Biochemist: The target is a bacterial DUF5615 domain-containing protein, possibly just one domain of it.

Target sequence: MKFLADENFDNTIIRGLIRRNSNIDIIRVQDVGLSGKDDPTILAWAARENRILLTHDVATITRYAYERVVASQPMPGVIEISLDAAVGKVIEDIILLLECSSESELEGQIQYLPL

Starting 68-residue minibinder: SLLKLKKLKARQKFAAAFKKEFFSEFQKLEAELVAAGGAVDPKEAREDFYDAMGKKFKRETREVFAKV

Structure prediction before any mutation:
């Protein structure tokens, strides 16, 4: 299970995830040359790389993710995370999701965290 | 942790159900656009639909969070 963190995604969460699971496959939009790209471009890239998008953007990402789904375009999944959430709680919830979910359970779907 | 696992599975069920609802509502919109025969701008109608469904998803997901 592979993740892509949106450009504005909280780096403290990323560092905490790596600390809890050093084998986690997570990269950032800014680390792959996608800084400043629009949401449709980021979603298309995530789909080509089979990565689940981590984001704090609840409104526009939801629209564009479902646009891909109704067009029969690949959408590996999106995890939307509240900005108000405690970092430790979010980390625990992502680790639980990683341990207890299959890629097929997330495909074409948007999940909200914290749980 | 049993409670958290139950919440995870409930969120996954909601997400799957909403995806099915989204598809159903999108098919209704497409049929209405065909029936309208060009009386309605398809691009504008689809944009309004996506905006409305996105807001609905956000609102309904928040309601699930508020019960926790």
């Amino acid at each position: 299970m592979k993740f892509l963190a949106d450009e504005n995604f909280d780096n403290t969460i990323i560092r905490g995830l790596i600390r809890r699971n050093s084998n986690i496959d997570i990269i950032r939009v800014q680390d792959v040359g996608l800084s400043g790209k629009d949401d449709p471009t980021i979603l298309a890239w995530a789909a080509r790389e089979n990565r689940i998008l981590l984001t704090h953007d609840v409104a526009t990402i939801t629209r564009y993710a479902y646009e891909r789904v109704v067009a029969s375009q690949p959408m590996p999944g999106v995890i939307e995370i509240s900005l108000d959430a405690a970092v430790g709680k979010v980390i625990e919830d992502i680790i639980l999701l990683l341990e207890c979910s299959s890629e097929s359970e997330l495909e074409g779907q948007i999940q909200y965290l914290p749980l | 942790s049993l409670l958290k696992l139950k919440k995870l599975k409930a969120r996954q069920k909601f997400a799957a159900a909403f995806k099915k609802e989204f598809f159903s509502e999108f098919q209704k919109l497409e049929a209405e656009l065909v029936a309208a025969g060009g009386a309605v701008d398809p691009k504008e109608a689809r944009e309004d639909f996506y905006d409305a469904m996105g807001k609905k998803f956000k609102r309904e997901t928040r309601e699930v969070f508020a019960k926790v």

What does the site look like?

Structural biologist: The structures and outcomes here are all computed, not measured. The target's helices present Tyr66, Val69, Val70, Leu96 and Leu97, alongside charged Arg63 and Asp93. A strand contributes Gln109 to Tyr112, and a loop adds Leu115. Two binder helices cover this surface.

Biochemist: Each step builds on the current lead, initially the starting design. What does Phe23Asn do?

Structural biologist: It underperforms in silico. Phe23, in the binder's first helix, covers the target's Val69 and Val70. With asparagine, no reliable pose emerges, perhaps because a small polar amide suits those valines poorly.

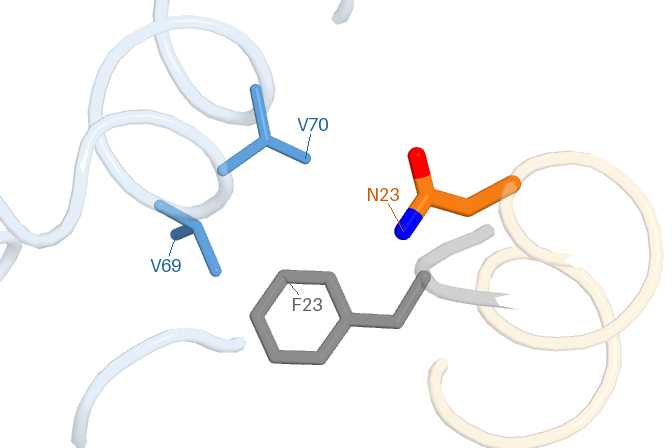
Phe23Asn overlaid on the earlier pose by target Val69 and Val70, with the old side chain gray, the new orange and target residues blue. Throughout, dashed lines are the polar contacts of just the one model drawn; the discussion ignores those that don't recur across predictions.

Biochemist: And Arg11Gln + Lys58Arg?

Structural biologist: The pair outperforms the start and becomes the current lead. Gln11 keeps arginine's hydrogen bond to the target's Tyr112 backbone, trading contacts with Pro114 and Leu115 for packing against Gln111 and Tyr112. In the second helix, Lys58 only grazes target Val58, whereas Arg58 rests against it and hydrogen-bonds to its backbone. Either replacement could explain the gain.

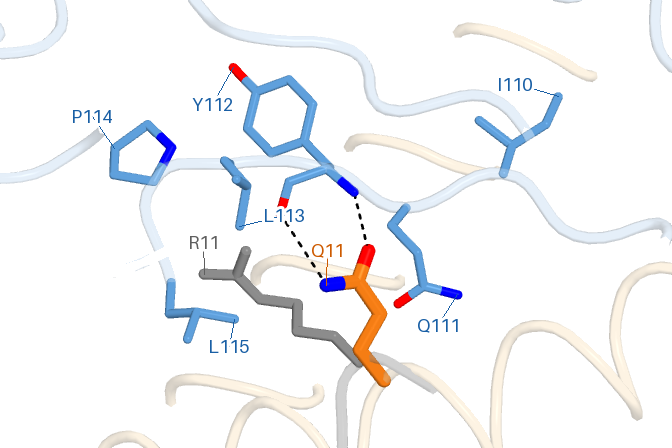
Arg11Gln beside target Gln111, Tyr112, Pro114 and Leu115.

Biochemist: What about Tyr50Arg + Phe57Tyr?

Structural biologist: That underperforms badly. In the current lead, these second-helix rings meet the target, Tyr50 at Arg63 and Glu67, Phe57 at Ile110. The variant's placement is uncertain. Arginine might repel target Arg63, but the two effects cannot be separated.

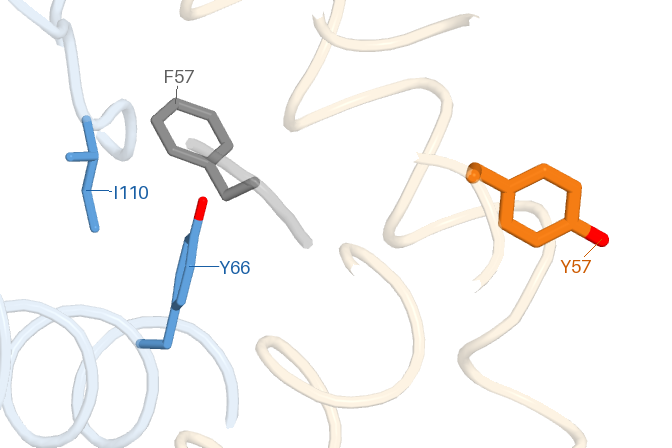
Phe57Tyr overlaid on the earlier pose, near target Tyr66 and Ile110.

Biochemist: How does Phe22Leu + Arg58Lys fare?

Structural biologist: It underperforms by a wide margin, with no dependable pose. It removes both the ring lying against target Tyr66 and Val70 and the arginine bonded to target Val58, so neither replacement alone can be blamed.

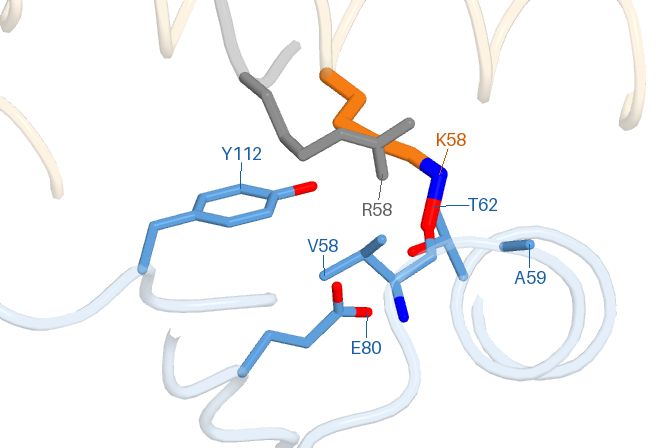
Arg58Lys near target Val58 and Tyr112.

Biochemist: Lys7Ile + Phe57Ile?

Structural biologist: This greatly underperforms in silico. Lys7 normally leans on target Leu115 and Phe57 on target Ile110, but the variant cannot be placed with confidence. Shorter, branched isoleucine may lack the reach at either position.

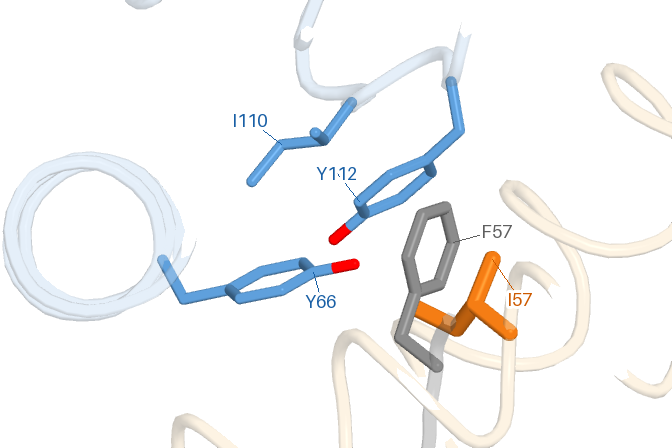
Phe57Ile among target Tyr66, Ile110 and Tyr112.

Biochemist: What happens with Gln11Trp?

Structural biologist: It underperforms, so glutamine stays. Tryptophan still touches target Gln111 and Tyr112 but loses the hydrogen bond to the latter's backbone. The binder's Leu8 also loses target Leu115, and Ala16 its backbone bond to target Gln109. Bulk seems a poor substitute for hydrogen bonding here.

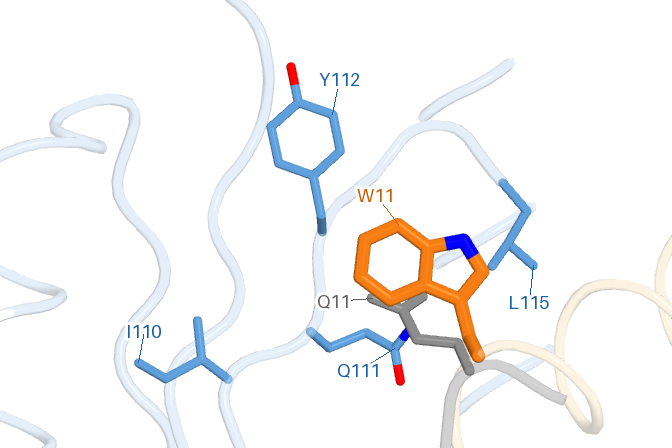
Gln11Trp beside target Gln111 and Tyr112.

Biochemist: And Glu30Met?

Structural biologist: The variant underperforms heavily and has no trustworthy pose. Glu30, in the first helix, makes no consistent target contact, so the contacts don't explain this.

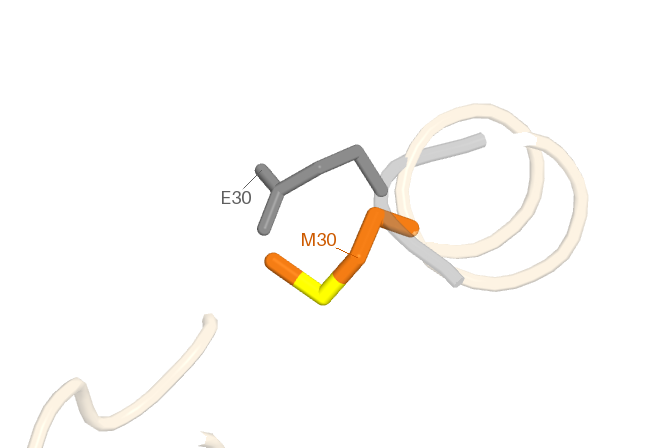
Glu30Met overlaid on the earlier pose, with no target residue close enough to draw.

Biochemist: What does Phe18Tyr give?

Structural biologist: A design that underperforms the current lead. Both rings sit against target Tyr66. Elsewhere, binder Lys4 gains target Leu115 but loses its salt bridge to Glu92, and binder Ala16 loses its bond to Gln109. How the added hydroxyl would cause this is unclear.

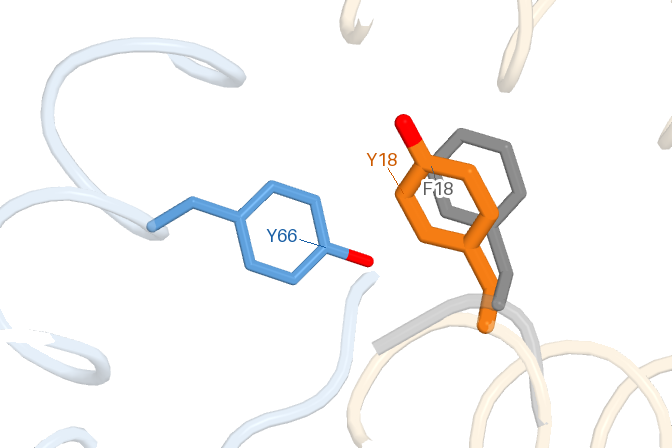
Phe18Tyr next to target Tyr66.

Biochemist: How about Leu8Val + Ala16Phe?

Structural biologist: Together they underperform severely, leaving the pose unresolved. Leu8 nestles among the target's Leu96, Leu97 and Leu115, while Ala16's backbone bonds to target Gln109. Valine may fall short of the leucines, or phenylalanine may crowd the strand.

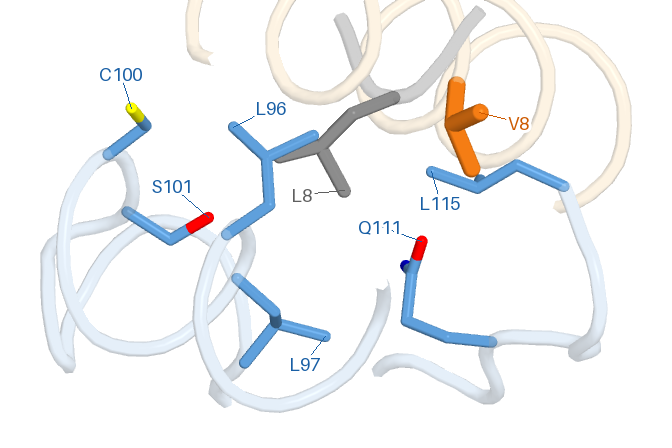
Leu8Val overlaid on the earlier pose, by target Leu96, Leu97 and Leu115.

Biochemist: And Phe57Gln?

Structural biologist: It outperforms by a large margin in silico and becomes the current lead. Phenylalanine simply rests against target Ile110. Glutamine hydrogen-bonds to that residue's backbone and to target Tyr66, and also touches Tyr112. Its amide can both donate and accept hydrogen bonds, probably satisfying polar groups that phenylalanine cannot. Binder Lys19, Glu47 and Tyr50 gain contacts with target Gly108, Arg63 and Tyr66, respectively. Binder Ala16 loses its bond again, so that bond appears dispensable.

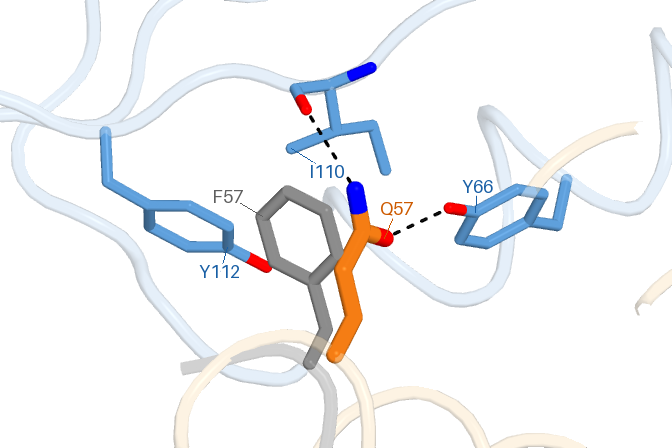
Phe57Gln among target Tyr66, Ile110 and Tyr112.

Biochemist: What about Phe23Ile + Lys43Glu?

Structural biologist: This step outperforms the current lead, and both replacements carry forward. Ile23 gives up target Val70 but keeps Val69 and, unlike asparagine, is hydrophobic. In the second helix, Lys43 has no steady partner, whereas Glu43 forms a salt bridge with target Arg63. The credit could belong to either.

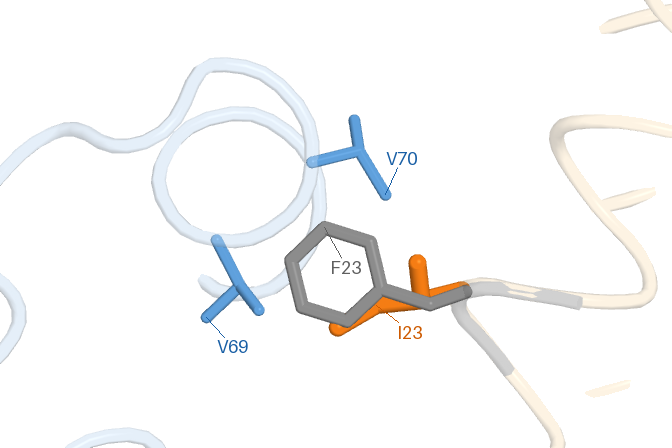
Phe23Ile beside target Val69 and Val70.

Biochemist: And Phe22Leu alone?

Structural biologist: It outperforms in silico, giving a new current lead. Leucine keeps the ring's contacts with target Tyr66 and Val70 and adds Val69, suggesting a closer fit. Binder Met53 gains packing and a backbone hydrogen bond to target Tyr66, though binder Gln11 packs against Tyr112 no longer. The earlier setback with leucine may therefore reflect Arg58Lys or the different surrounding sequence.

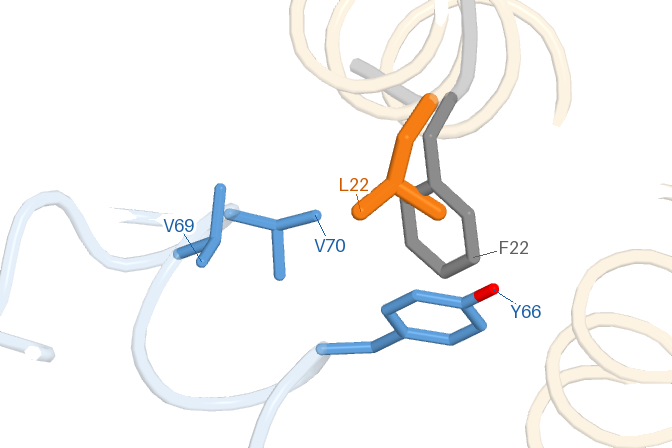
Phe22Leu among target Tyr66, Val69 and Val70.

Biochemist: How does Lys4Arg + Arg58His do?

Structural biologist: It comes out about level and is not kept. Arg4 retains lysine's salt bridge to target Asp93 and adds Glu92, but approaches the target's positive Lys89. His58 keeps target Tyr112 while losing Val58. Gains and losses may cancel.

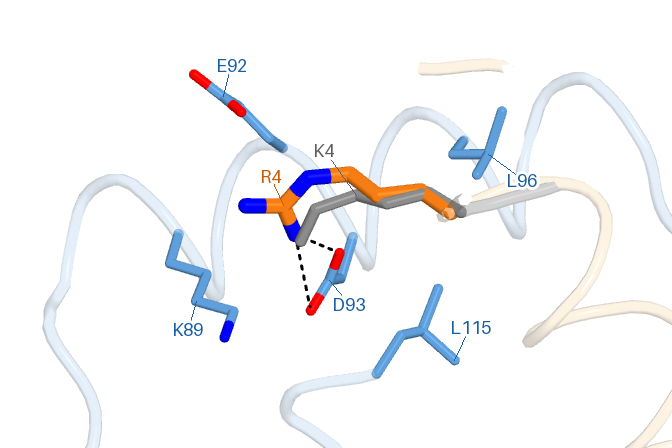
Lys4Arg near target Lys89, Glu92 and Asp93.

Biochemist: Ala15Thr?

Structural biologist: That underperforms sharply, with no convincing pose. Ala15, in the first helix, sits against target Gln109, where a larger, branched side chain may not fit. Threonine also favors helices less than alanine does.

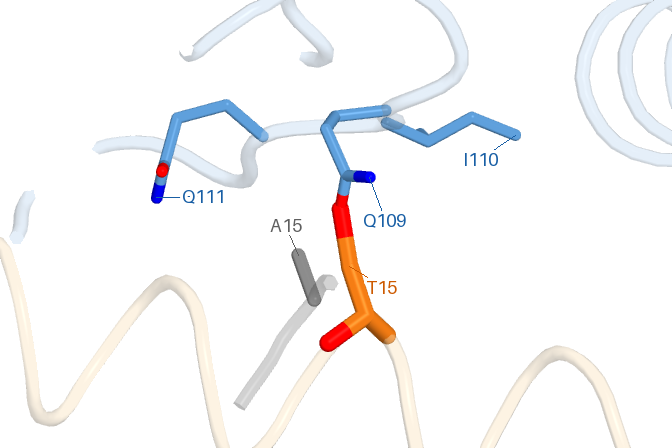
Ala15Thr beside target Gln109, Ile110 and Gln111.

Biochemist: And Lys7Trp + Ala15Thr?

Structural biologist: The pair also underperforms greatly. It alters the residues touching target Leu115 and Gln109, and its placement is uncertain. Since Ala15Thr alone causes a large drop, this says little about tryptophan.

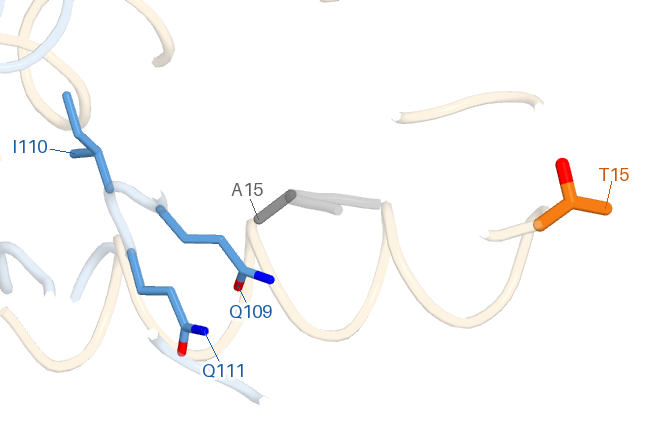
Ala15Thr overlaid on the earlier pose, along target Gln109 to Gln111.

Biochemist: What does Lys4Gln do?

Structural biologist: It roughly matches the current lead, so lysine stays. A hydrogen bond to target Asp93 replaces the salt bridge, and binder Gln11 regains its packing against target Tyr112. A neutral polar partner for Asp93 seems sufficient.

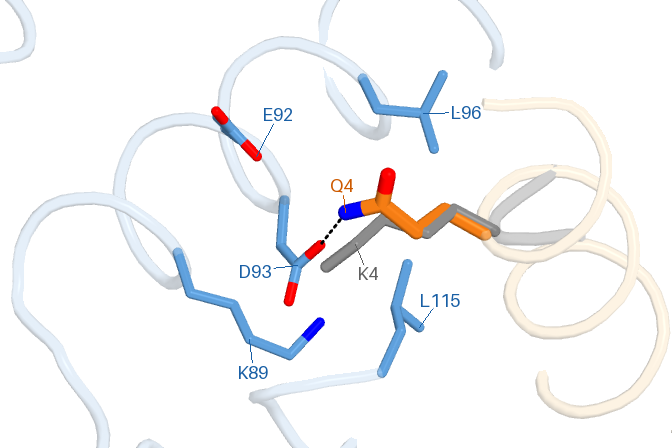
Lys4Gln near target Glu92 and Asp93.

Biochemist: How about Phe26Tyr?

Structural biologist: Performance is essentially unchanged, and phenylalanine stays. Either ring reaches from the first helix to target Val70, and the hydroxyl adds no contact.

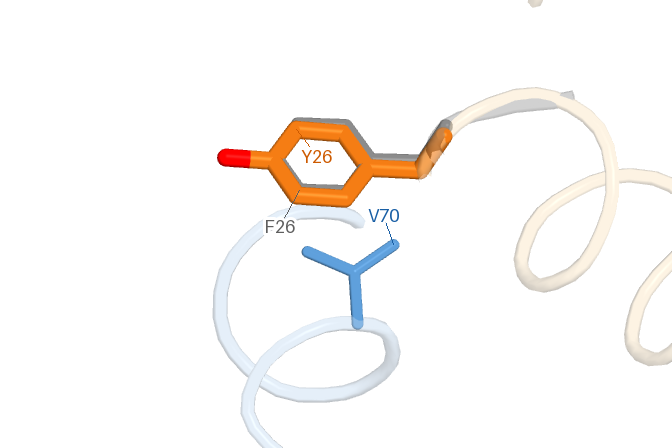
Phe26Tyr next to target Val70.

Biochemist: And Thr61Asn?

Structural biologist: It is about even in silico and is not adopted. Both small polar residues lie against target Tyr112 from the second helix. Binder Gln11 regains packing there too, without evident benefit.

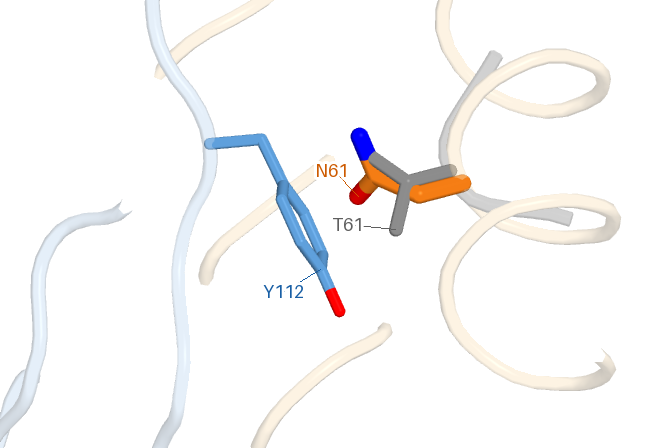
Thr61Asn next to target Tyr112.

Biochemist: Which design ranks highest overall?

Structural biologist: The one carrying Arg11Gln + Phe22Leu + Phe23Ile + Lys43Glu + Phe57Gln + Lys58Arg. It far outperforms the start in silico, with a confidently predicted interface.

Its sequence: SLLKLKKLKAQQKFAAAFKKELISEFQKLEAELVAAGGAVDPEEAREDFYDAMGKKQRRETREVFAKV

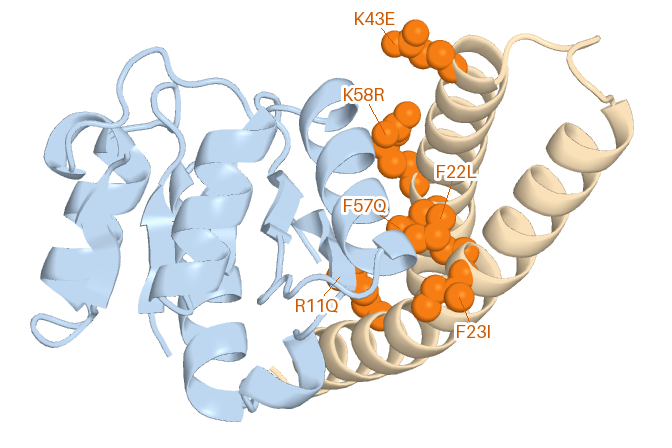
The whole final complex, with the target pale blue, the binder pale orange and side chains differing from the start as orange spheres.

Biochemist: So what does this target want from a binder?

Structural biologist: The predictions favor hydrophobic side chains against its helices: binder Leu8 at the leucine cluster, and Phe18, Leu22, Ile23 and Phe26 across target Tyr66, Val69 and Val70, supported by binder Tyr50 and Met53. They also favor hydrogen bonds to the target's backbone, most clearly from Gln57, with Gln11 and Arg58 favored as a pair. An acid near target Arg63 may help, although binder Glu47, rather than Glu43, makes that salt bridge in the final model.

Binder positions 4, 26 and 61 tolerate modest replacements. The predictions favor keeping position 15 small, and avoiding asparagine at 23, tryptophan at 11, tyrosine at 18 and methionine at 30.